The target was isoprenyl transferase from Wolinella succinogenes.

Target sequence: MRELNELKHLAIIMDGNGRWAQERGKQRVRGHEKGAETIREITMFCSKSDISFLTLYAFSTENWKRPKTEVDFLMRLLSDYLKKEAEVYLKNNIRFKAIGDLSRFSSRLLDEIETLTQKSASCSGLTQVLALNYGSKDEIIRATQKMIEAGVEVSEENLSRFLDTAFAPDVDMLVRTGGDYRLSNYLLWQSSYAELFFTPTLWPDFTAGELAIQIEEFKRRKRRFGGI

Starting nanobody, numbered sequentially along the chain: QWQLVESGGGLVQAGGSLRLSCTASGFTISNNVMAWYRQTAGNEREWVAFIYPEGGTLYAKSVKGRFTISRDNAKNTVYLQMNSLKPEDTAVYYCATYERLPPGPVSLKYWGQGTPVTVSS

Here is the predicted structure of the unmutated complex.
């Protein structure tokens, strides 16, 4: 029997890296570096909790519109992250998965993604999911095409089975940092019943302490809903 | 100035119990999120439990059901009751407080000096 207040799948829109750097007179790439440190802190917090899935909006389909130098830096940062964090994932029993349209990434980066995926596949703790070149509308279209080609009945259950996230339950809690109040084409199907949390805190300033406070509020929301 | 002082650590056999205390001075704990962390040799500090101003709690999965965080606001003190201790609970235990900064981030601001706990098999 599943508990009504259980938080299994946390999704995060990590906004504010650029603004964090600009507010401090730094190049935007410094904000992305600090944001990677925040990813590590939040991942470690979740890995010690009862949360089963952490999905992070790491690179949207719209991010290609950024200056080429910033995009190139983000690709190098992702590569460095994947190589550096492999030992941390294994030590902490963390499974890695990527979702999105990965075909636009270099063959080297694709190999690094696959390497971490395979090395961590037997881990049974937290599954960290990176959404890379991801857009929810694109995902739904791709899933619909696969469902039609497979000849299965059109239903909510069957569409969900063809989504990139078929391995995970729907999102219970969605957090967006950076002050904006919108979903930005992120996990639209999977978040249909999620509790939504929007904070002005920029991603590099986000902490396990702030997340813990939001988790307390998530539990209070679920108790009110379930206690009637 | 804000200060946190832990006590109650020591040596205990597996299956035993310990109660850690953390007394705050320079501020009133009633409005702060208070936390216990622990650190084993060669590793980063990891969270163990949080207690919120309104009494809610959050526990790491490795201690859930065995450890209980509580507070006594009149004594300005936070406790960690540790039952059914295991050798893997051996660590230095730290009390910590989180401070909310405008416009809203919550930052880990102060640590105690730590109290060592050793659980022998």

All structures and binding outcomes were computed rather than measured.

## Variant 1

Mutating proline 103 to isoleucine replaced a binder CDR3 residue that grazed target Pro200. This was predicted to diminish binding, so the starting design remained the parent, to be replaced only by a better variant. No reliable complex emerged; proline may have helped shape the loop.

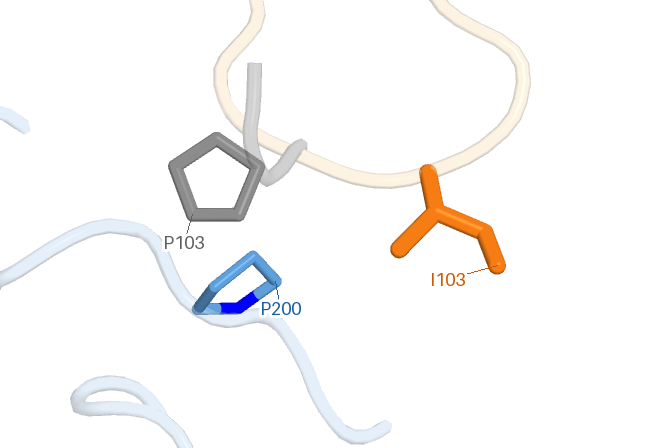
Proline 103 (gray) to isoleucine (orange) near target Pro200 (blue), with the parent overlaid on the new pose. These views use one predicted model apiece and draw its polar contacts as dashes; a bond that most other predictions lack is treated as absent in the text.

## Variant 2

Tyrosine 52 to histidine and leucine 58 to histidine in CDR2 accompanied valine 106 to arginine in CDR3. Tyr52 had hydrogen-bonded to the backbone of target Ala212 and rested against Ala212, Ile213 and Glu216. Leu58 had covered target Phe45 and Ala212, while Val106 met target Glu210 and Ile213 and made a backbone hydrogen bond to Thr207.

Predicted binding diminished greatly, and the binder could not be placed with confidence. Polar replacements probably suited this largely nonpolar patch poorly, although their effects could not be separated.

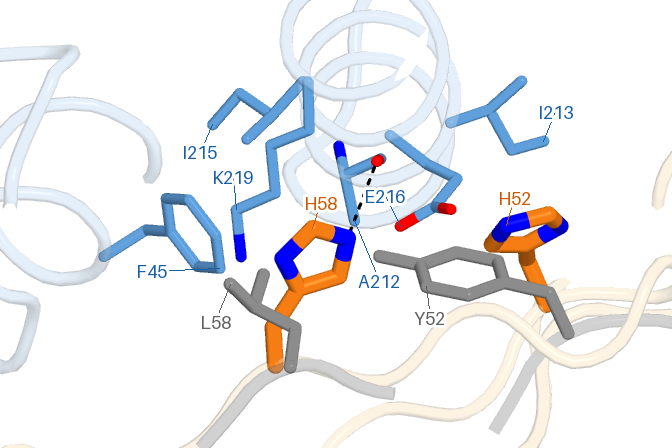
Histidines introduced at binder positions 52 and 58, with target Phe45, Ala212, Ile213 and Glu216.

## Variant 3

This variant combined glycine 56 to asparagine and threonine 57 to aspartate in CDR2 with tyrosine 98 to glutamine in CDR3. Gly56 and Thr57 had brushed target Glu216 and Lys219, respectively, and Tyr98 had lain against target Gly209. The combination was predicted to diminish binding sharply. Its contacts were uncertain, but losing the ring over Gly209 may have contributed.

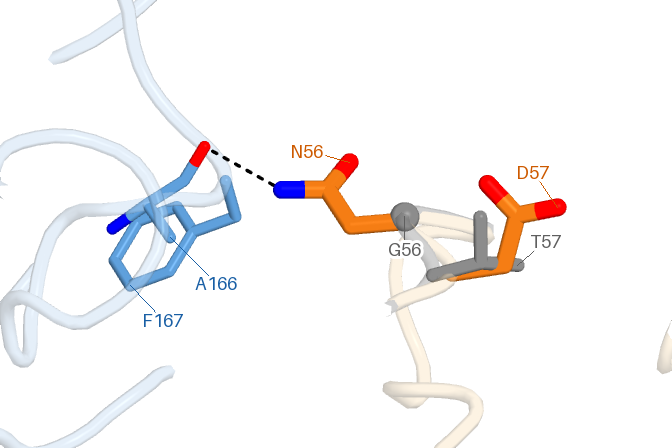
Glycine 56 to asparagine and threonine 57 to aspartate, overlaid in the new pose near target Ala166 and Phe167.

## Variant 4

Serine 107 to glutamine lengthened a CDR3 side chain that had no persistent target partner. It was predicted to diminish binding greatly. No dependable pose resulted, and the parent's contacts did not explain the loss.

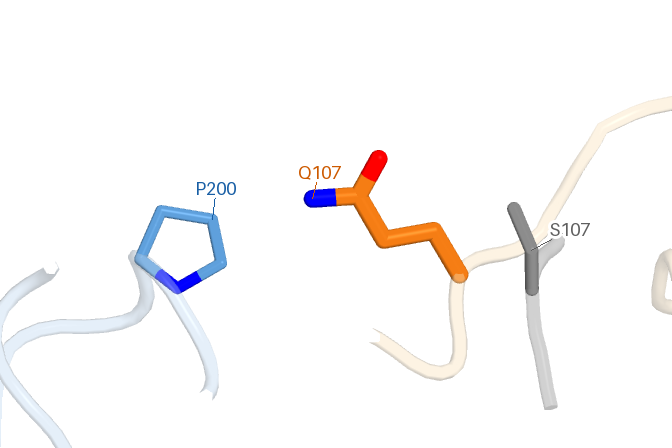
Serine 107 to glutamine, overlaid in the new pose near target Pro200.

## Variant 5

Valine 106 to lysine altered the binder residue lying against target Glu210 and Ile213. Modelled binding diminished steeply, leaving no trustworthy complex. Despite the nearby glutamate, a long, charged side chain probably could not reproduce valine's compact nonpolar fit.

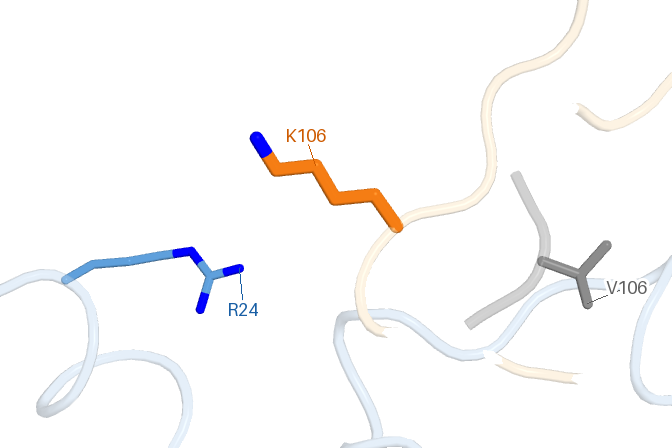
Valine 106 to lysine, overlaid in the new pose near target Arg24.

## Variant 6

Phenylalanine 50 to isoleucine, in CDR2, came with threonine 57 to tryptophan and proline 103 to valine. Phe50 had contacted target Phe45 and Ala212, whereas the other two only skimmed the target. Together, the mutations were predicted to diminish binding.

Ile50 kept target Phe45 but lost Ala212, Trp57 grazed target Glu3, Glu216 and Lys219, and Val103 found no steady partner. Contacts elsewhere also shifted. Reduced coverage by the smaller residue 50 was one plausible cause.

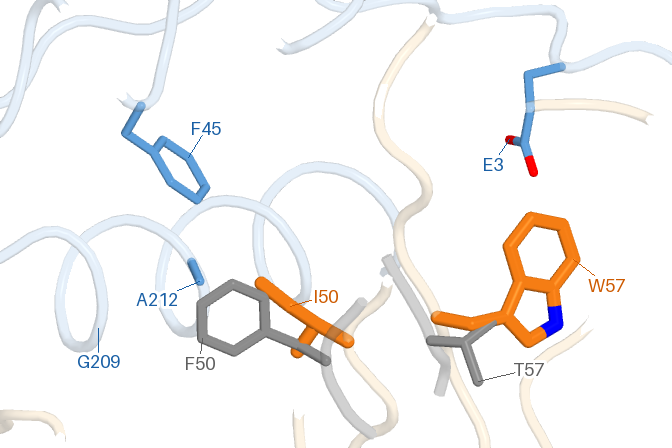
Phenylalanine 50 to isoleucine and threonine 57 to tryptophan, with target Glu3, Phe45, Gly209 and Ala212.

## Variant 7

Tyrosine 52 to tryptophan enlarged the binder ring beside target Ala212, Ile213 and Glu216. Predicted binding was essentially unchanged, and the parent was retained. The pose differed, however, with Trp52 lying against target Arg161 and hydrogen-bonding to its backbone. The result therefore did not show that tryptophan fitted the original site.

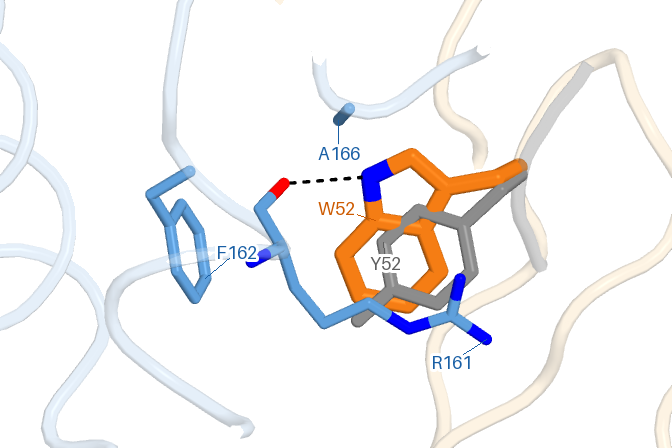
Tyrosine 52 to tryptophan, overlaid in the new pose near target Arg161, Phe162 and Ala166.

## Variant 8

Glutamate 54 to serine in CDR2 joined proline 105 to threonine and serine 107 to glutamine in CDR3. Glu54 and Ser107 had lacked steady contacts, and Pro105 had lightly touched target Thr201 and Glu210. The set was predicted to boost binding, and this variant became the parent.

Ser54 hydrogen-bonded to target Glu216 and Arg220, and Gln107 to the backbone of target Asp205. Thr105 added Asp205 to its light contacts. The new bonds, and removal of a negative charge near target Glu216, may have helped. No mutation could be credited individually, and since Gln107 had fared badly alone, its effect appeared to depend on its companions.

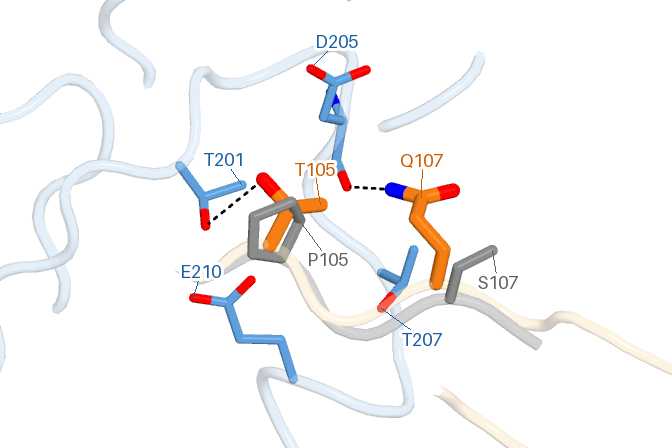
Proline 105 to threonine and serine 107 to glutamine, with target Thr201, Asp205, Thr207 and Glu210.

## Variant 9

Glycine 56 to histidine added a side chain where the binder had just reached target Glu216. It was predicted to diminish binding severely. The resulting pose was unreliable, but this CDR2 turn may need glycine's small size or backbone freedom.

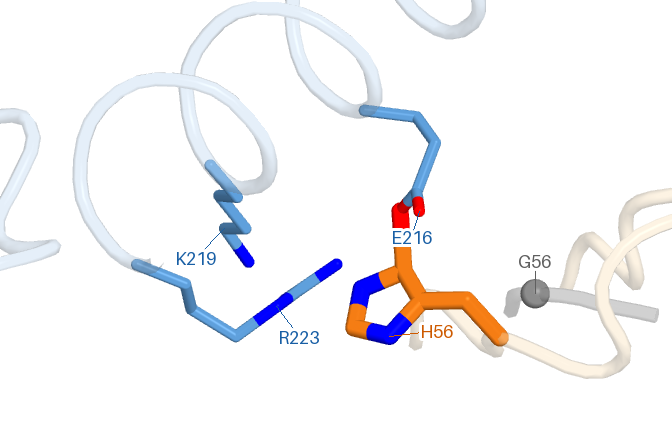
Glycine 56 to histidine, with target Glu216, Lys219 and Arg223.

## Variant 10

Tyrosine 98 to leucine exchanged the binder's ring over target Gly209 for a branched side chain. Computed binding diminished greatly, without a credible pose. Glycine leaves the helix backbone exposed, and a flat ring may cover it better than leucine can.

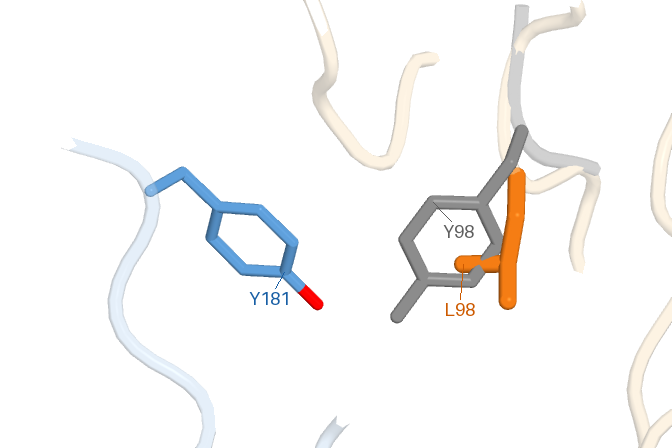
Tyrosine 98 to leucine, overlaid in the new pose near target Tyr181.

## Variant 11

Tyrosine 98 to alanine cut the same side chain back to a methyl group. This too was predicted to diminish binding greatly, and placement was again uncertain. Both substitutions suggested that nonpolar character alone could not replace tyrosine's size and shape.

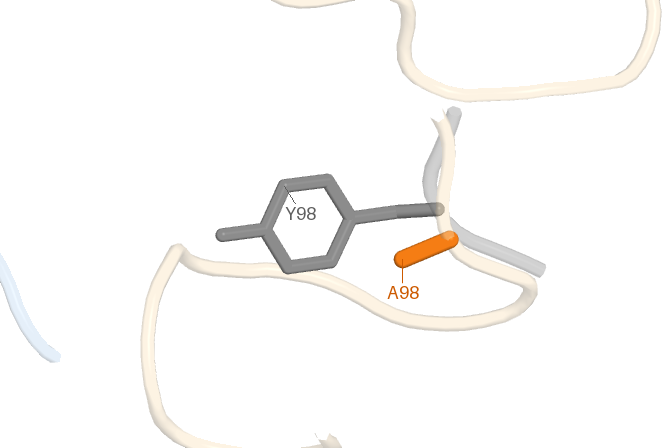
Tyrosine 98 to alanine, overlaid in the new pose with no target residue close enough to draw.

## Variant 12

Valine 33 to tyrosine, in CDR1, was combined with tyrosine 52 to methionine and leucine 58 to tyrosine. Val33 had touched target Ile213, Tyr52 the helix around Ala212, and Leu58 target Phe45, Ala212 and Ile215. Binding was predicted to diminish drastically. No convincing complex formed, perhaps because the two new rings crowded the target helix.

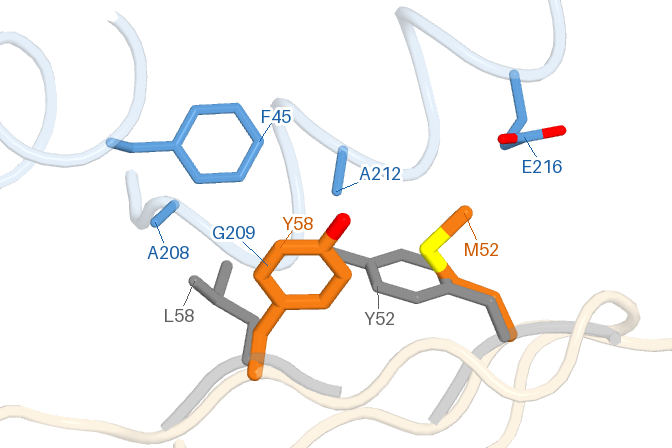
Leucine 58 to tyrosine and tyrosine 52 to methionine, overlaid in the new pose near target Phe45, Ala212 and Glu216.

## Variant 13

The binder mutations were phenylalanine 50 to serine, glycine 56 to lysine and glutamine 107 to serine. Phe50 had covered target Phe45, Gly209 and Ala212, Gly56 had skimmed target Glu216, and Gln107 had bonded to target Asp205. Predicted binding diminished sharply, with no reliable pose. Lost aromatic packing, a strained turn or the missing hydrogen bond could each have contributed.

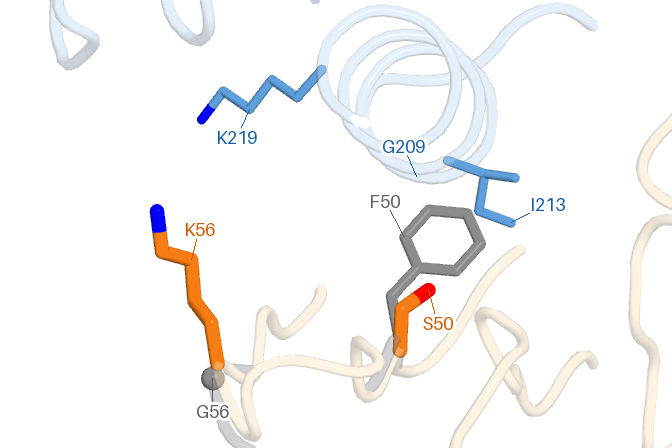
Phenylalanine 50 to serine and glycine 56 to lysine, overlaid in the new pose near target Gly209, Ile213 and Lys219.

## Variant 14

Proline 103 to serine changed a CDR3 residue with no steady target contact in this parent. It was predicted to boost binding greatly and was carried forward.

Ser103 only brushed target Pro200, but binder Val106 gained a backbone hydrogen bond to target Glu210. A small, flexible, polar residue may have let the loop settle in a way that proline and the β-branched isoleucine and valine did not, although the latter two were tried in an earlier parent.

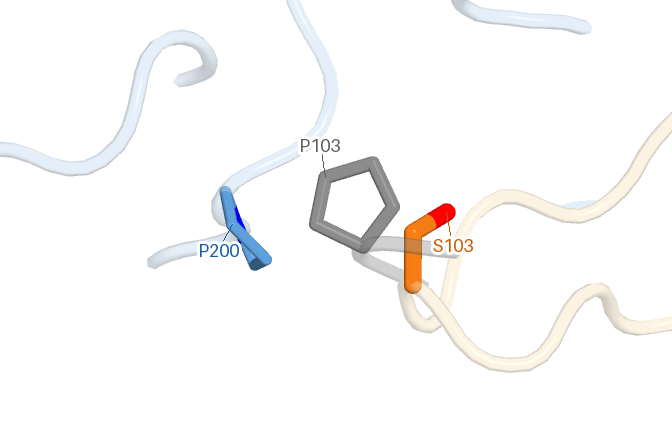
Proline 103 to serine, with target Pro200.

## Variant 15

Valine 106 to lysine was applied to the new parent, where the valine contacted target Glu210 and Ile213 and made backbone hydrogen bonds to Thr207 and Glu210. Again it was predicted to diminish binding greatly. The pose was doubtful, and the altered loop seemed no more tolerant of a long, charged residue.

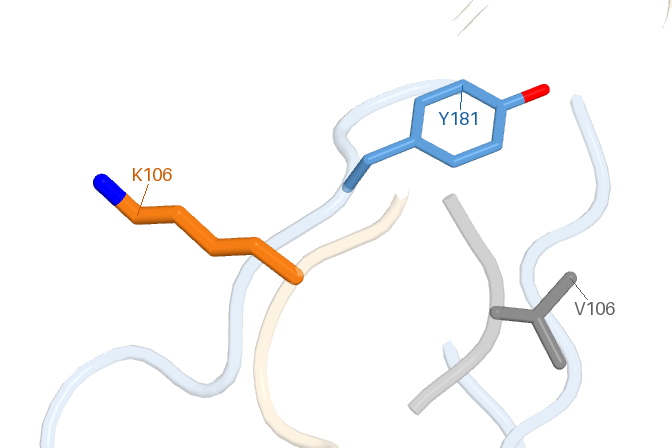
Valine 106 to lysine, overlaid in the new pose near target Tyr181.

## Variant 16

Valine 33 to isoleucine accompanied phenylalanine 50 to alanine and glycine 56 to asparagine. In the binder, Val33 had met target Ile213, Phe50 had spanned target Phe45, Ala208, Gly209 and Ala212, and Gly56 had grazed target Glu216. Modelled binding diminished severely, and new contacts could not be assigned. Losing the ring or the glycine was a plausible cause, though neither was isolated here.

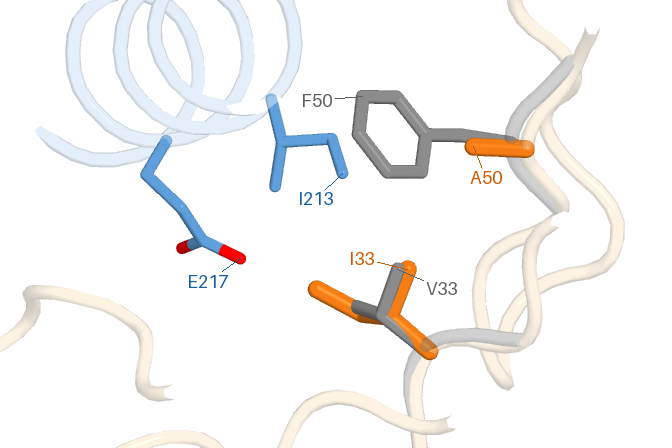
Phenylalanine 50 to alanine and valine 33 to isoleucine, overlaid in the new pose near target Ile213 and Glu217.

## Variant 17

Tyrosine 52 to valine shortened the binder residue that contacted target Ala212, Ile213 and Glu216 and hydrogen-bonded to the Ala212 backbone. The mutation was predicted to boost binding and was kept.

Val52 retained the packing without the hydrogen bond. Binder Val33, Pro53 and Tyr98 gained contacts with target Gly209, Ile213 and Thr207, respectively. Meanwhile, binder Ser54 and Val106 lost their hydrogen bonds to target Glu216 and Glu210, and Leu58 left target Phe45. Valine may have allowed closer seating on the helix than tyrosine or tryptophan, outweighing these losses.

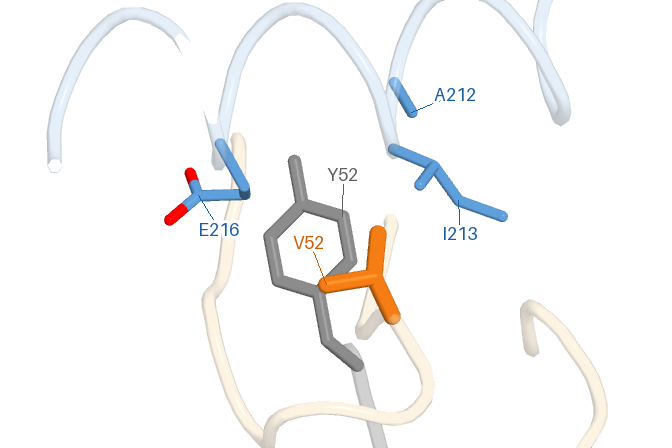
Tyrosine 52 to valine, with target Ala212, Ile213 and Glu216.

## The resulting design

Variant 17 was the best overall. Together, its Val52, Ser54, Ser103, Thr105 and Gln107 were predicted to boost binding greatly over the start, and its interface was modelled with confidence.

Final sequence: QWQLVESGGGLVQAGGSLRLSCTASGFTISNNVMAWYRQTAGNEREWVAFIVPSGGTLYAKSVKGRFTISRDNAKNTVYLQMNSLKPEDTAVYYCATYERLPSGTVQLKYWGQGTPVTVSS

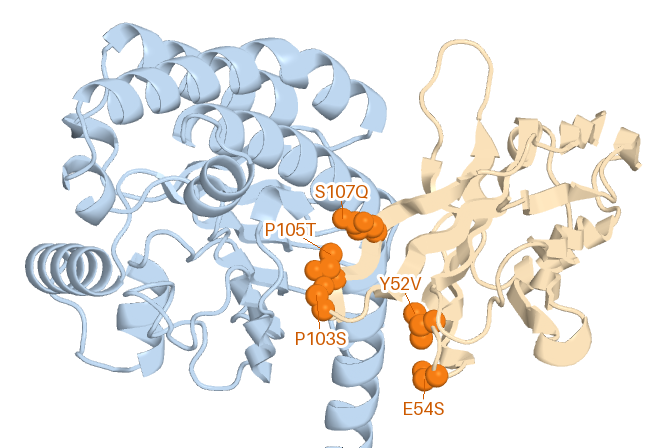
The final complex, with the target pale blue, the binder pale orange and side chains differing from the start as orange spheres.

The predictions favored close nonpolar coverage of target Phe45 and the helix from Ala208 to Glu216. On the binder, this meant aromatic residues at 50 and 98 and compact valines at 52 and 106, supported by Val33 and Leu58, which were never varied alone. In CDR3, serine was preferred at 103, while Thr105 and the Val106 backbone hydrogen-bonded to target Thr201 and Thr207. The unvaried framework also contributed: Trp47 lay against target Phe45, Lys48 and Ser49, and binder Glu44 and Lys64 formed salt bridges with target Arg40 and Asp50.

The predictions disfavored a long, positive side chain at binder position 106, replacement of Gly56, and variants lacking the ring at 50 or 98. Gln107 was favored only when introduced alongside Ser54 and Thr105.